# Nanobody substitutions against a Streptomyces DUF3223 protein

The target was a DUF3223 domain-containing protein from Streptomyces, or possibly one domain of it.

Target sequence: MAIPVDINGEHFPTKAAATQRCQDVLRSYPGQTGSGPGQPEAVTDEAHVAFLTALIARHPDVDEKADGGIAGFKVQVNPEGTGNTRCFYVLRTDGSEADFSFRSCL

Starting nanobody: QLQLVESGGGLVQAGGSLRLSCTASGSSLSMGWFRQGPGKEREFVASILLLVGKTYYADSVKGRFTISRDNAKNTLYLQMNSLKSEDTAVYYCAAIGVERVGVGFDHWGKGTRVTVSS

Computed backbone of the complex, before any changes:
């Protein structure tokens, strides 16, 4: 049986639908046009910031990820990962940052 | 270039109130207030995640200070109530610019001095 997900007042009938929404948000911040990994890009759309704020609150390690408060979000390649996959980062009020997996939030 | 201009500092008696203002010349992801007391490192006071209005406070100011913003005037406020001598500091307006990410608060005002007398 499919397990629905509700995020920021939006209803997703399946985890796959919520995954697609997260991927659509990621794709909105490519960091450049053309090939290559792209530059870091701030999340500047109001609806995206609201969505990511609600999304990260579902993360099992949210107290660590958002420690001290949220100052923003960005999308970039994880420099400690392999390949060129872009992921979400939370920007903290103390100037630090952390990546977080949207899959862990679903 | 994003520029931040603070105002509203001054001398106030303990238990009193003061409101700081900061006018911004452009867009940012977050704005906030930091302070530096005599002989101390600069410390976080409060911030607001501008697009959604979510606020954060240092434990030392919770319940006494309120951060807010007037989007029409692009102005950040810090309402400081029940002031204590340990609140004496230079207060800085700060912002995280939309054009550079991963460096934290990267735009700073010149600061405004708040002195709380006992």
């Amino acid at each position: 049986m499919a397990i629905p997900v509700d995020i920021n007042g939006e209803h997703f009938p399946t985890k796959a639908a919520a995954t697609q929404r997260c991927q659509d948000v990621l794709r909105s911040y490519p960091g450049q046009t053309g090939s290559g990994p792209g530059q870091p890009e701030a999340v500047t759309d109001e609806a995206h910031v609201a969505f990511l704020t609600a999304l990260i609150a579902r993360h099992p390690d949210v107290d660590e990820k958002a420690d001290g408060g949220i100052a923003g979000f960005k999308v970039q390649v994880n420099p400690e990962g392999t390949g060129n996959t872009r992921c979400f980062y939370v920007l903290r009020t103390d100037g630090s940052e952390a990546d977080f997996s949207f899959r862990s939030c679903l | 270039q994003l520029q931040l201009v603070e105002s509203g500092g001054g001398l106030v008696q303990a238990g009193g109130s003061l409101r700081l203002s900061c006018t911004a010349s452009g867009s940012s992801l977050s704005m906030g207030w930091f302070r530096q007391g005599p002989g101390k490192e600069r410390e976080f006071v409060a911030s607001i995640l501008l697009l959604v209005g979510k606020t954060y406070y240092a434990d030392s100011v919770k319940g006494r200070f309120t951060i807010s913003r007037d989007n029409a005037k692009n102005t950040l406020y810090l309402q400081m109530n029940s002031l204590k001598s340990e609140d004496t500091a230079v207060y800085y307006c700060a912002a995280i610019g939309v054009e550079r990410v991963g460096v934290g608060f990267d735009h700073w005002g010149k600061g405004t001095r708040v002195t709380v007398s006992s």

The site comprised a target helix bearing E46, V49, A50 and T53, the loop before it, a stretch from G68 to K74, and a loop around T93. Numbering is sequential along each chain and follows no antibody scheme. All structures and outcomes were computed rather than measured, with each effect judged by comparing predicted interfaces.

## Round 1: L49→Q

Binder L49, in CDR2, lay against target V49, I70 and A71. With glutamine engineered in, the target was predicted to find the nanobody a far looser partner. No reliable pose emerged, perhaps because a polar amide is costly to bury among hydrophobic residues. Leucine stayed.

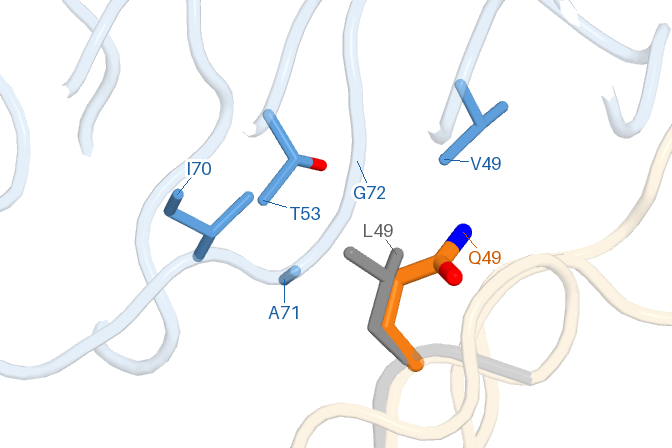
L49→Q laid onto the earlier pose, with the old side chain gray, the new one orange, and target V49, T53, I70, A71 and G72 blue. Only one of the repeated predictions is pictured each time, with dashes for its possible hydrogen bonds; only those that persist from model to model count as bonds in the text.

## Round 2: V52→I

Binder V52 rested on V49 and A50 of the target helix. Introducing isoleucine gave an improvement in predicted binding. It kept both contacts and added target T53, so the extra carbon probably helped by reaching the next helical turn. This became the best design so far.

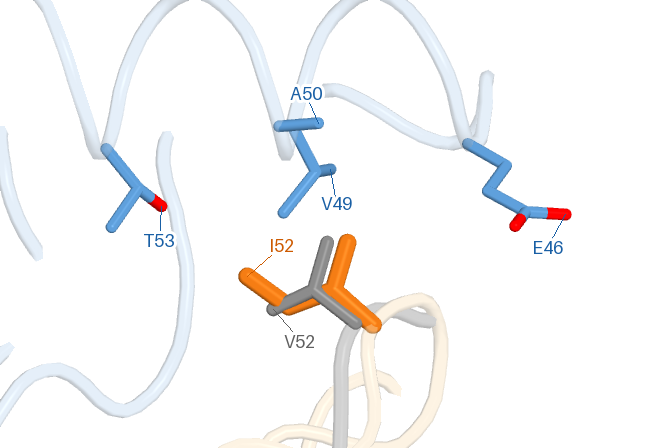
V52→I beside target E46, V49, A50 and T53.

## Round 3: V103→W

Binder V103, in CDR3, only grazed target G95. Following substitution with tryptophan, the nanobody was expected to bind about as tightly as the best design so far. The ring found no stable partner on the target, and valine stayed.

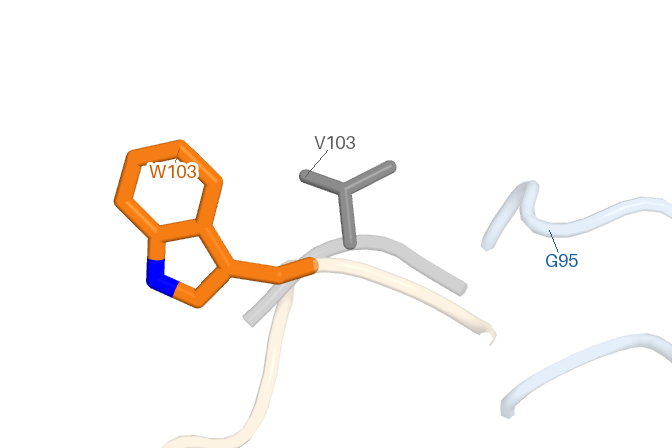
V103→W near target G95.

## Round 4: L49→V

Valine shortened binder L49, which touched target V49, I70 and A71. The predicted consequence was greatly weakened binding, and leucine was kept. The complex could not be placed reliably. Hydrophobicity alone seemed insufficient here, with leucine's reach and shape probably mattering too.

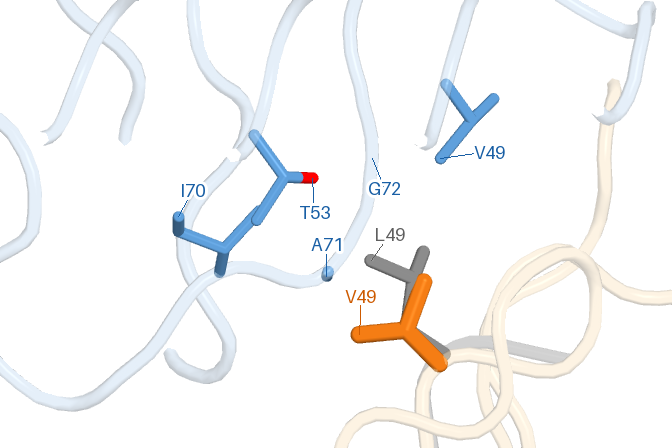
L49→V among target V49, T53, I70, A71 and G72.

## Round 5: V98→I

Binder V98 leaned on target T44. The modelled effect of isoleucine on binding was neutral. It met the same threonine and nothing new, so its extra carbon apparently had little to offer. Valine remained.

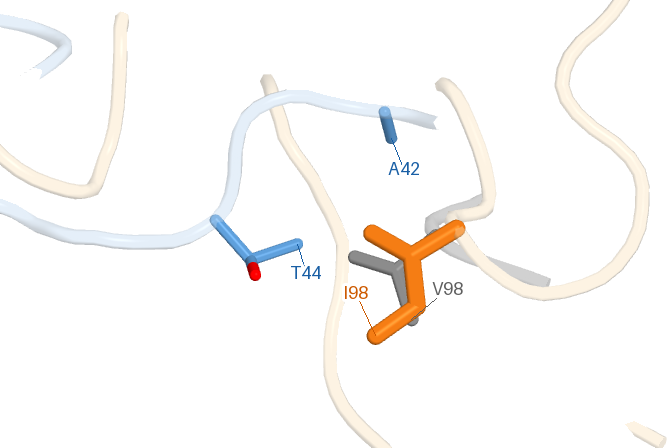
V98→I beside target A42 and T44.

## Round 6: Y56→H

Binder Y56 contacted target G69, I70 and T93 and hydrogen-bonded to the I70 backbone. With histidine in its place, the nanobody was a looser partner in the prediction. Histidine touched target G68 and G69 and bonded to the G68 backbone, which apparently did not make up for losing I70 and T93. Tyrosine stayed.

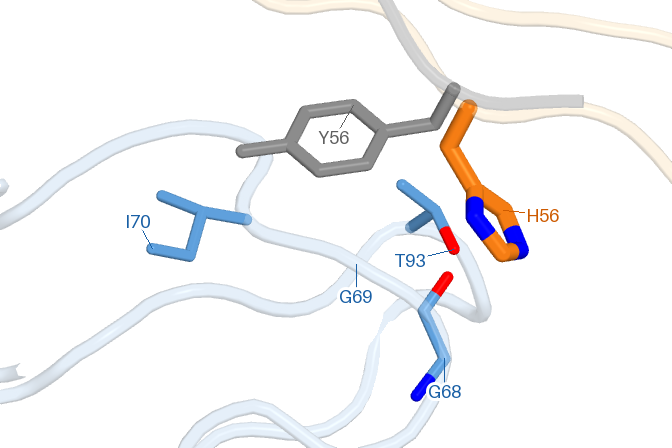
Y56→H with target G68, G69, I70 and T93.

## Round 7: V103→P

Proline replaced binder V103, which brushed target G95. Introducing it brought no real shift in computed binding. Proline skimmed target G95 and E97, and the backbone of binder V101 gained a hydrogen bond to target K74. The contacts did not explain why that bond brought no benefit. Valine was retained.

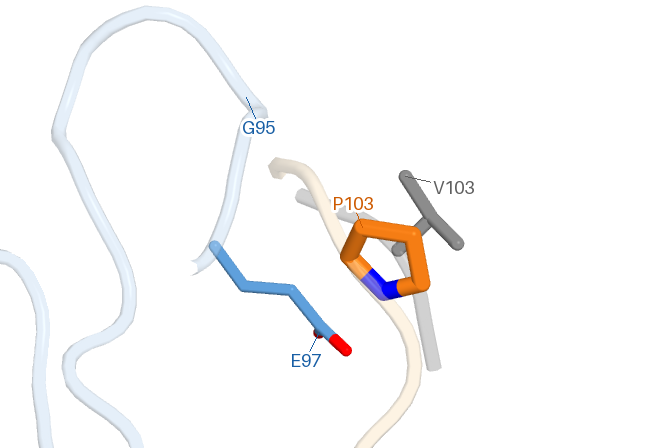
V103→P near target G95 and E97.

## Round 8: L49→W

Tryptophan replaced binder L49 against target V49, I70 and A71. Following this substitution, the nanobody was predicted to bind far less tightly. The ring kept those contacts and added target G72 and F73, but binder I52 lost target V49 and A50. The bulk probably levered its neighbour off the helix. Leucine stayed.

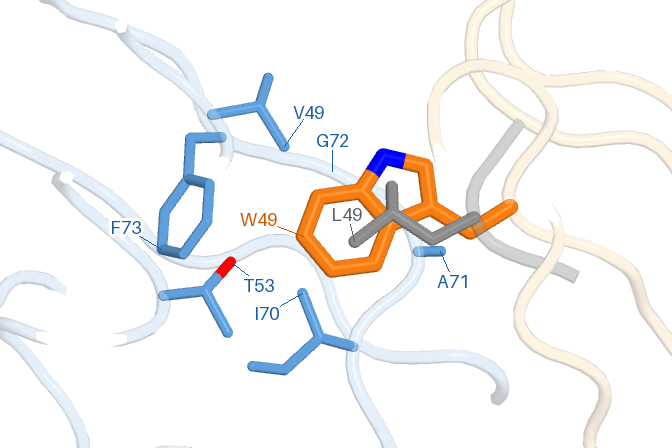
L49→W among target V49, T53, I70, A71, G72 and F73.

## Round 9: L29→W

Binder L29, in CDR1, sat against target A42. The computed consequence of tryptophan here was much weaker binding. There was no trustworthy pose to inspect, though the ring may simply have been too large for the space. Leucine was kept.

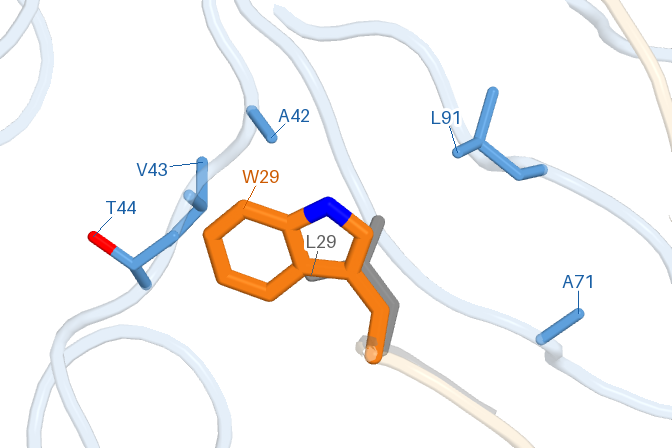
L29→W laid onto the earlier pose, with target A42, V43, T44, A71 and L91.

## Round 10: L51→Y

Binder L51 touched target T44, E46 and V49, around the start of the helix. The effect of tyrosine on predicted binding was strongly negative, and it was dropped. The pose became uncertain, possibly because a long, rigid aromatic side chain could not fit there.

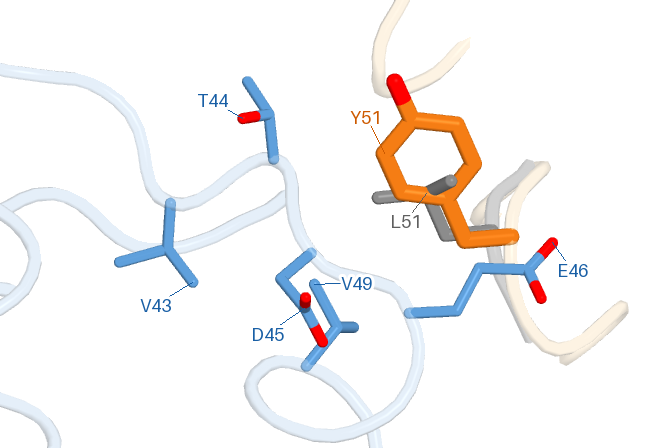
L51→Y beside target V43, T44, D45, E46 and V49.

## Round 11: L51→N

Asparagine replaced binder L51 against target T44, E46 and V49. The target was expected to find this variant a looser partner, so leucine remained. Asparagine kept E46 and V49 but lost T44, and its amide may have given up water without gaining a hydrogen bond to the target.

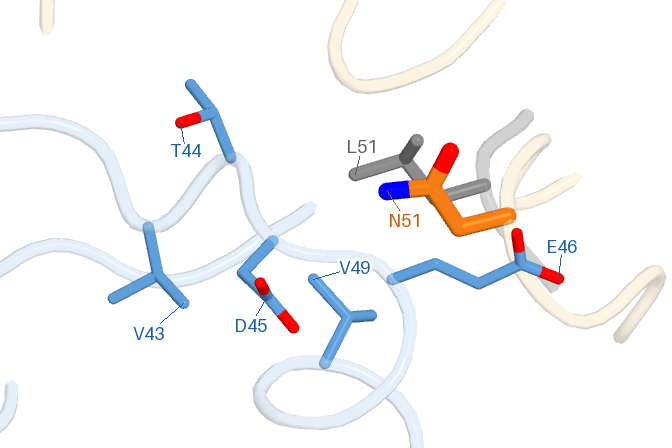
L51→N beside target V43, T44, D45, E46 and V49.

## Round 12: S30→N

Binder S30 nestled against target A71 and hydrogen-bonded to its backbone. Introducing asparagine produced a steep decline in modelled binding, with no dependable pose. Asparagine can also donate hydrogen bonds, but was probably too long to reproduce this one. Serine stayed.

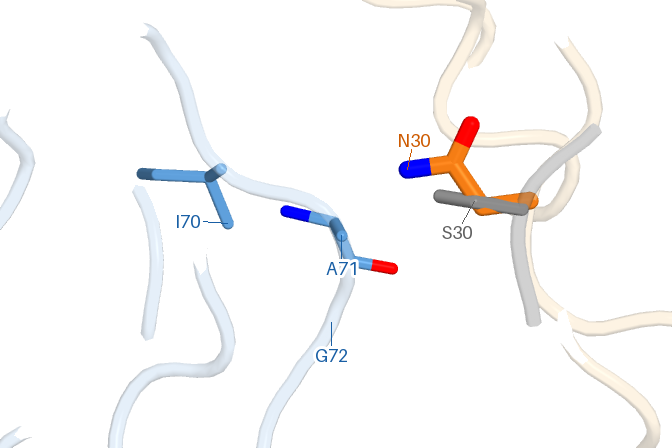
S30→N with target I70, A71 and G72.

## Round 13: L51→A

Alanine trimmed back binder L51, which contacted target T44, E46 and V49. Following this substitution, the nanobody was predicted to bind more tightly, and A51 joined I52 in the best design so far.

Alanine kept target E46 and V49, while binder V101 gained contact with target L91. Both alanine and asparagine lost target T44, so that loss alone could not explain asparagine's result. More likely, a small nonpolar side chain let the loop settle best against the helix.

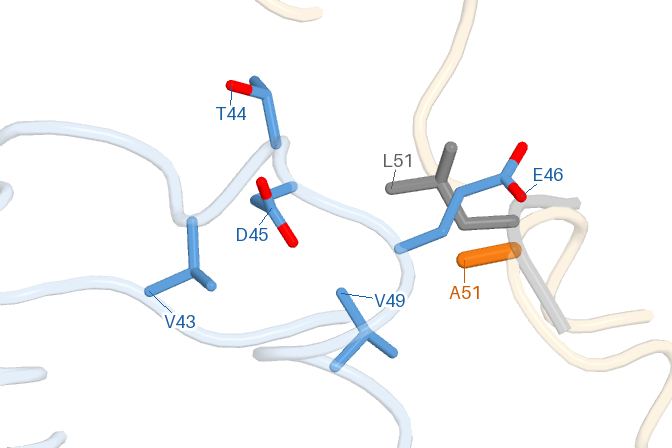
L51→A beside target V43, T44, D45, E46 and V49.

## Round 14: S47→M

Binder S47 made only glancing contact with target T93. The predicted consequence of methionine was severely weakened binding, and serine was kept. No convincing pose was found. Despite its slight contact, serine may have occupied a space too tight for a long side chain.

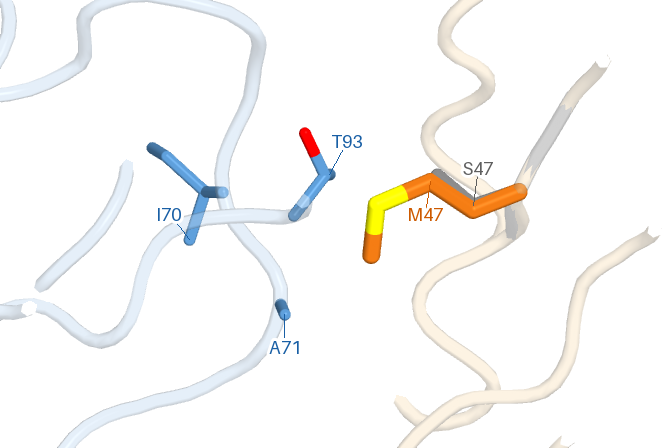
S47→M laid onto the earlier pose, with target I70, A71 and T93.

## Round 15: V98→S

Serine replaced binder V98 against target T44. Its effect on computed binding was neutral. Serine only brushed target A42 and T44, while binder V101 exchanged target L91 for P40. Close packing at binder position 98 therefore seemed dispensable, though valine stayed.

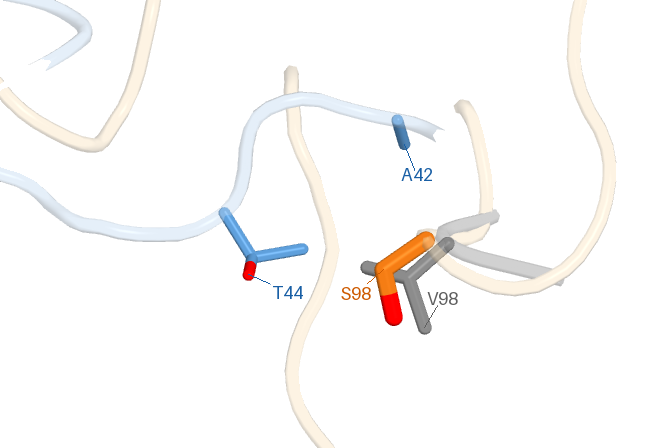
V98→S beside target A42 and T44.

## Round 16: S47→R

Arginine replaced binder S47, which lay just within reach of target T93. With it engineered in, the nanobody was modelled as a far looser partner and had no reliable pose. Burying a charge may have hurt, but size was the simpler explanation, since uncharged methionine also fared badly. Serine remained.

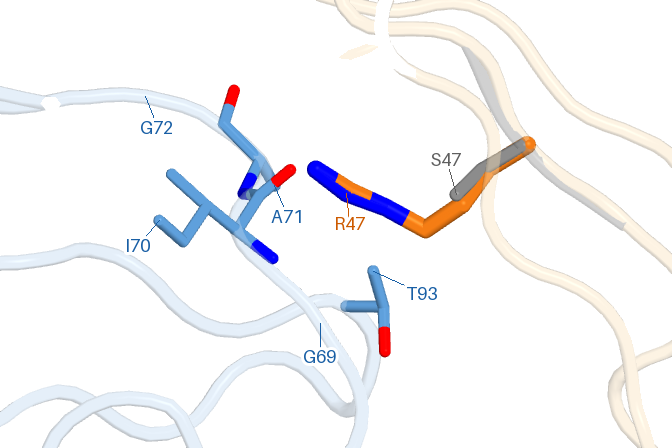
S47→R laid onto the earlier pose, with target G69, I70, A71, G72 and T93.

## Round 17: F105→W

Binder F105, in CDR3, rested on target T93. Introducing tryptophan improved predicted binding, and it was carried forward. It kept that contact and added a hydrogen bond to the T93 backbone, presumably through the ring NH that phenylalanine lacks. This apparently outweighed binder V101 losing contact with target L91.

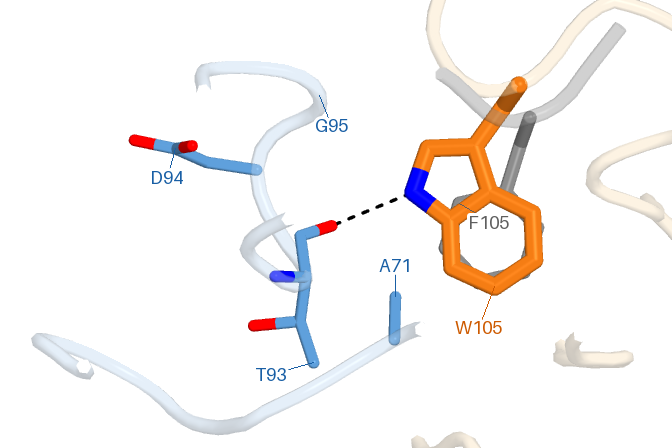
F105→W with target A71, T93, D94 and G95.

## Round 18: L49→H

Histidine replaced binder L49 against target V49, I70 and A71. Following the substitution, the nanobody was expected to bind far less tightly, and its placement was uncertain. A flat, polar ring probably matched neither the shape nor the chemistry of this patch. Leucine stayed.

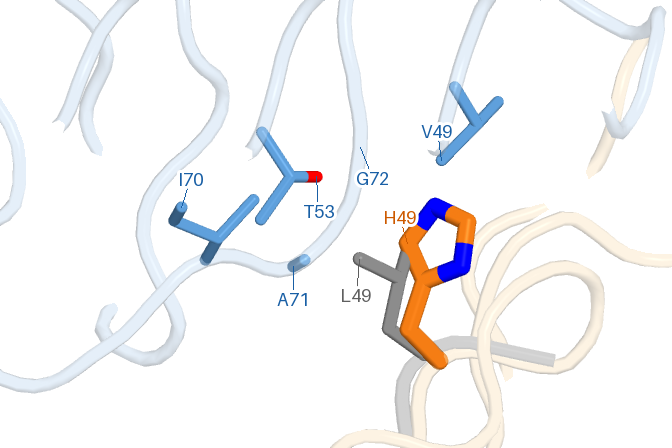
L49→H laid onto the earlier pose, with target V49, T53, I70, A71 and G72.

## V52→I, L51→A and F105→W together

The best design overall carried these three substitutions. Its predicted binding was far better than that of the starting nanobody, and its interface was modelled with confidence.

Final sequence: QLQLVESGGGLVQAGGSLRLSCTASGSSLSMGWFRQGPGKEREFVASILLAIGKTYYADSVKGRFTISRDNAKNTLYLQMNSLKSEDTAVYYCAAIGVERVGVGWDHWGKGTRVTVSS

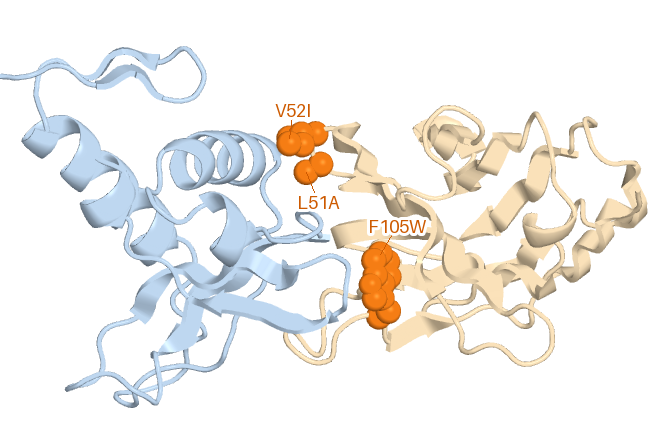
The whole final complex, with the target pale blue, the binder pale orange, and the substituted side chains A51, I52 and W105 as orange spheres.

## What this target wants from a binder

The predictions favored nonpolar side chains closely matched to the available space. Binder position 49 needed leucine against target V49, I70 and A71, as the shorter, larger and polar replacements all fared far worse. Along the target helix, small alanine was preferred at binder position 51, and isoleucine at 52, where it reached target T53.

They also favored hydrogen bonds to the target backbone from side chains that made packing contacts too: binder S30 to target A71, Y56 to I70, and W105 to T93. Binder L29 on target A42 also appeared worth keeping. Binder F44 on target T93, and binder V101 on target E41, A42 and K74, completed the interface but were never varied.

The predictions argued against added bulk at binder positions 29, 30, 47, 49 and 51, polar groups at 49 and 51, and histidine at 56. Positions 98 and 103 accepted the substitutions tried without gain. Light contact was no guarantee of such freedom, however, since binder position 47 hardly met the target and was still best left as a small serine.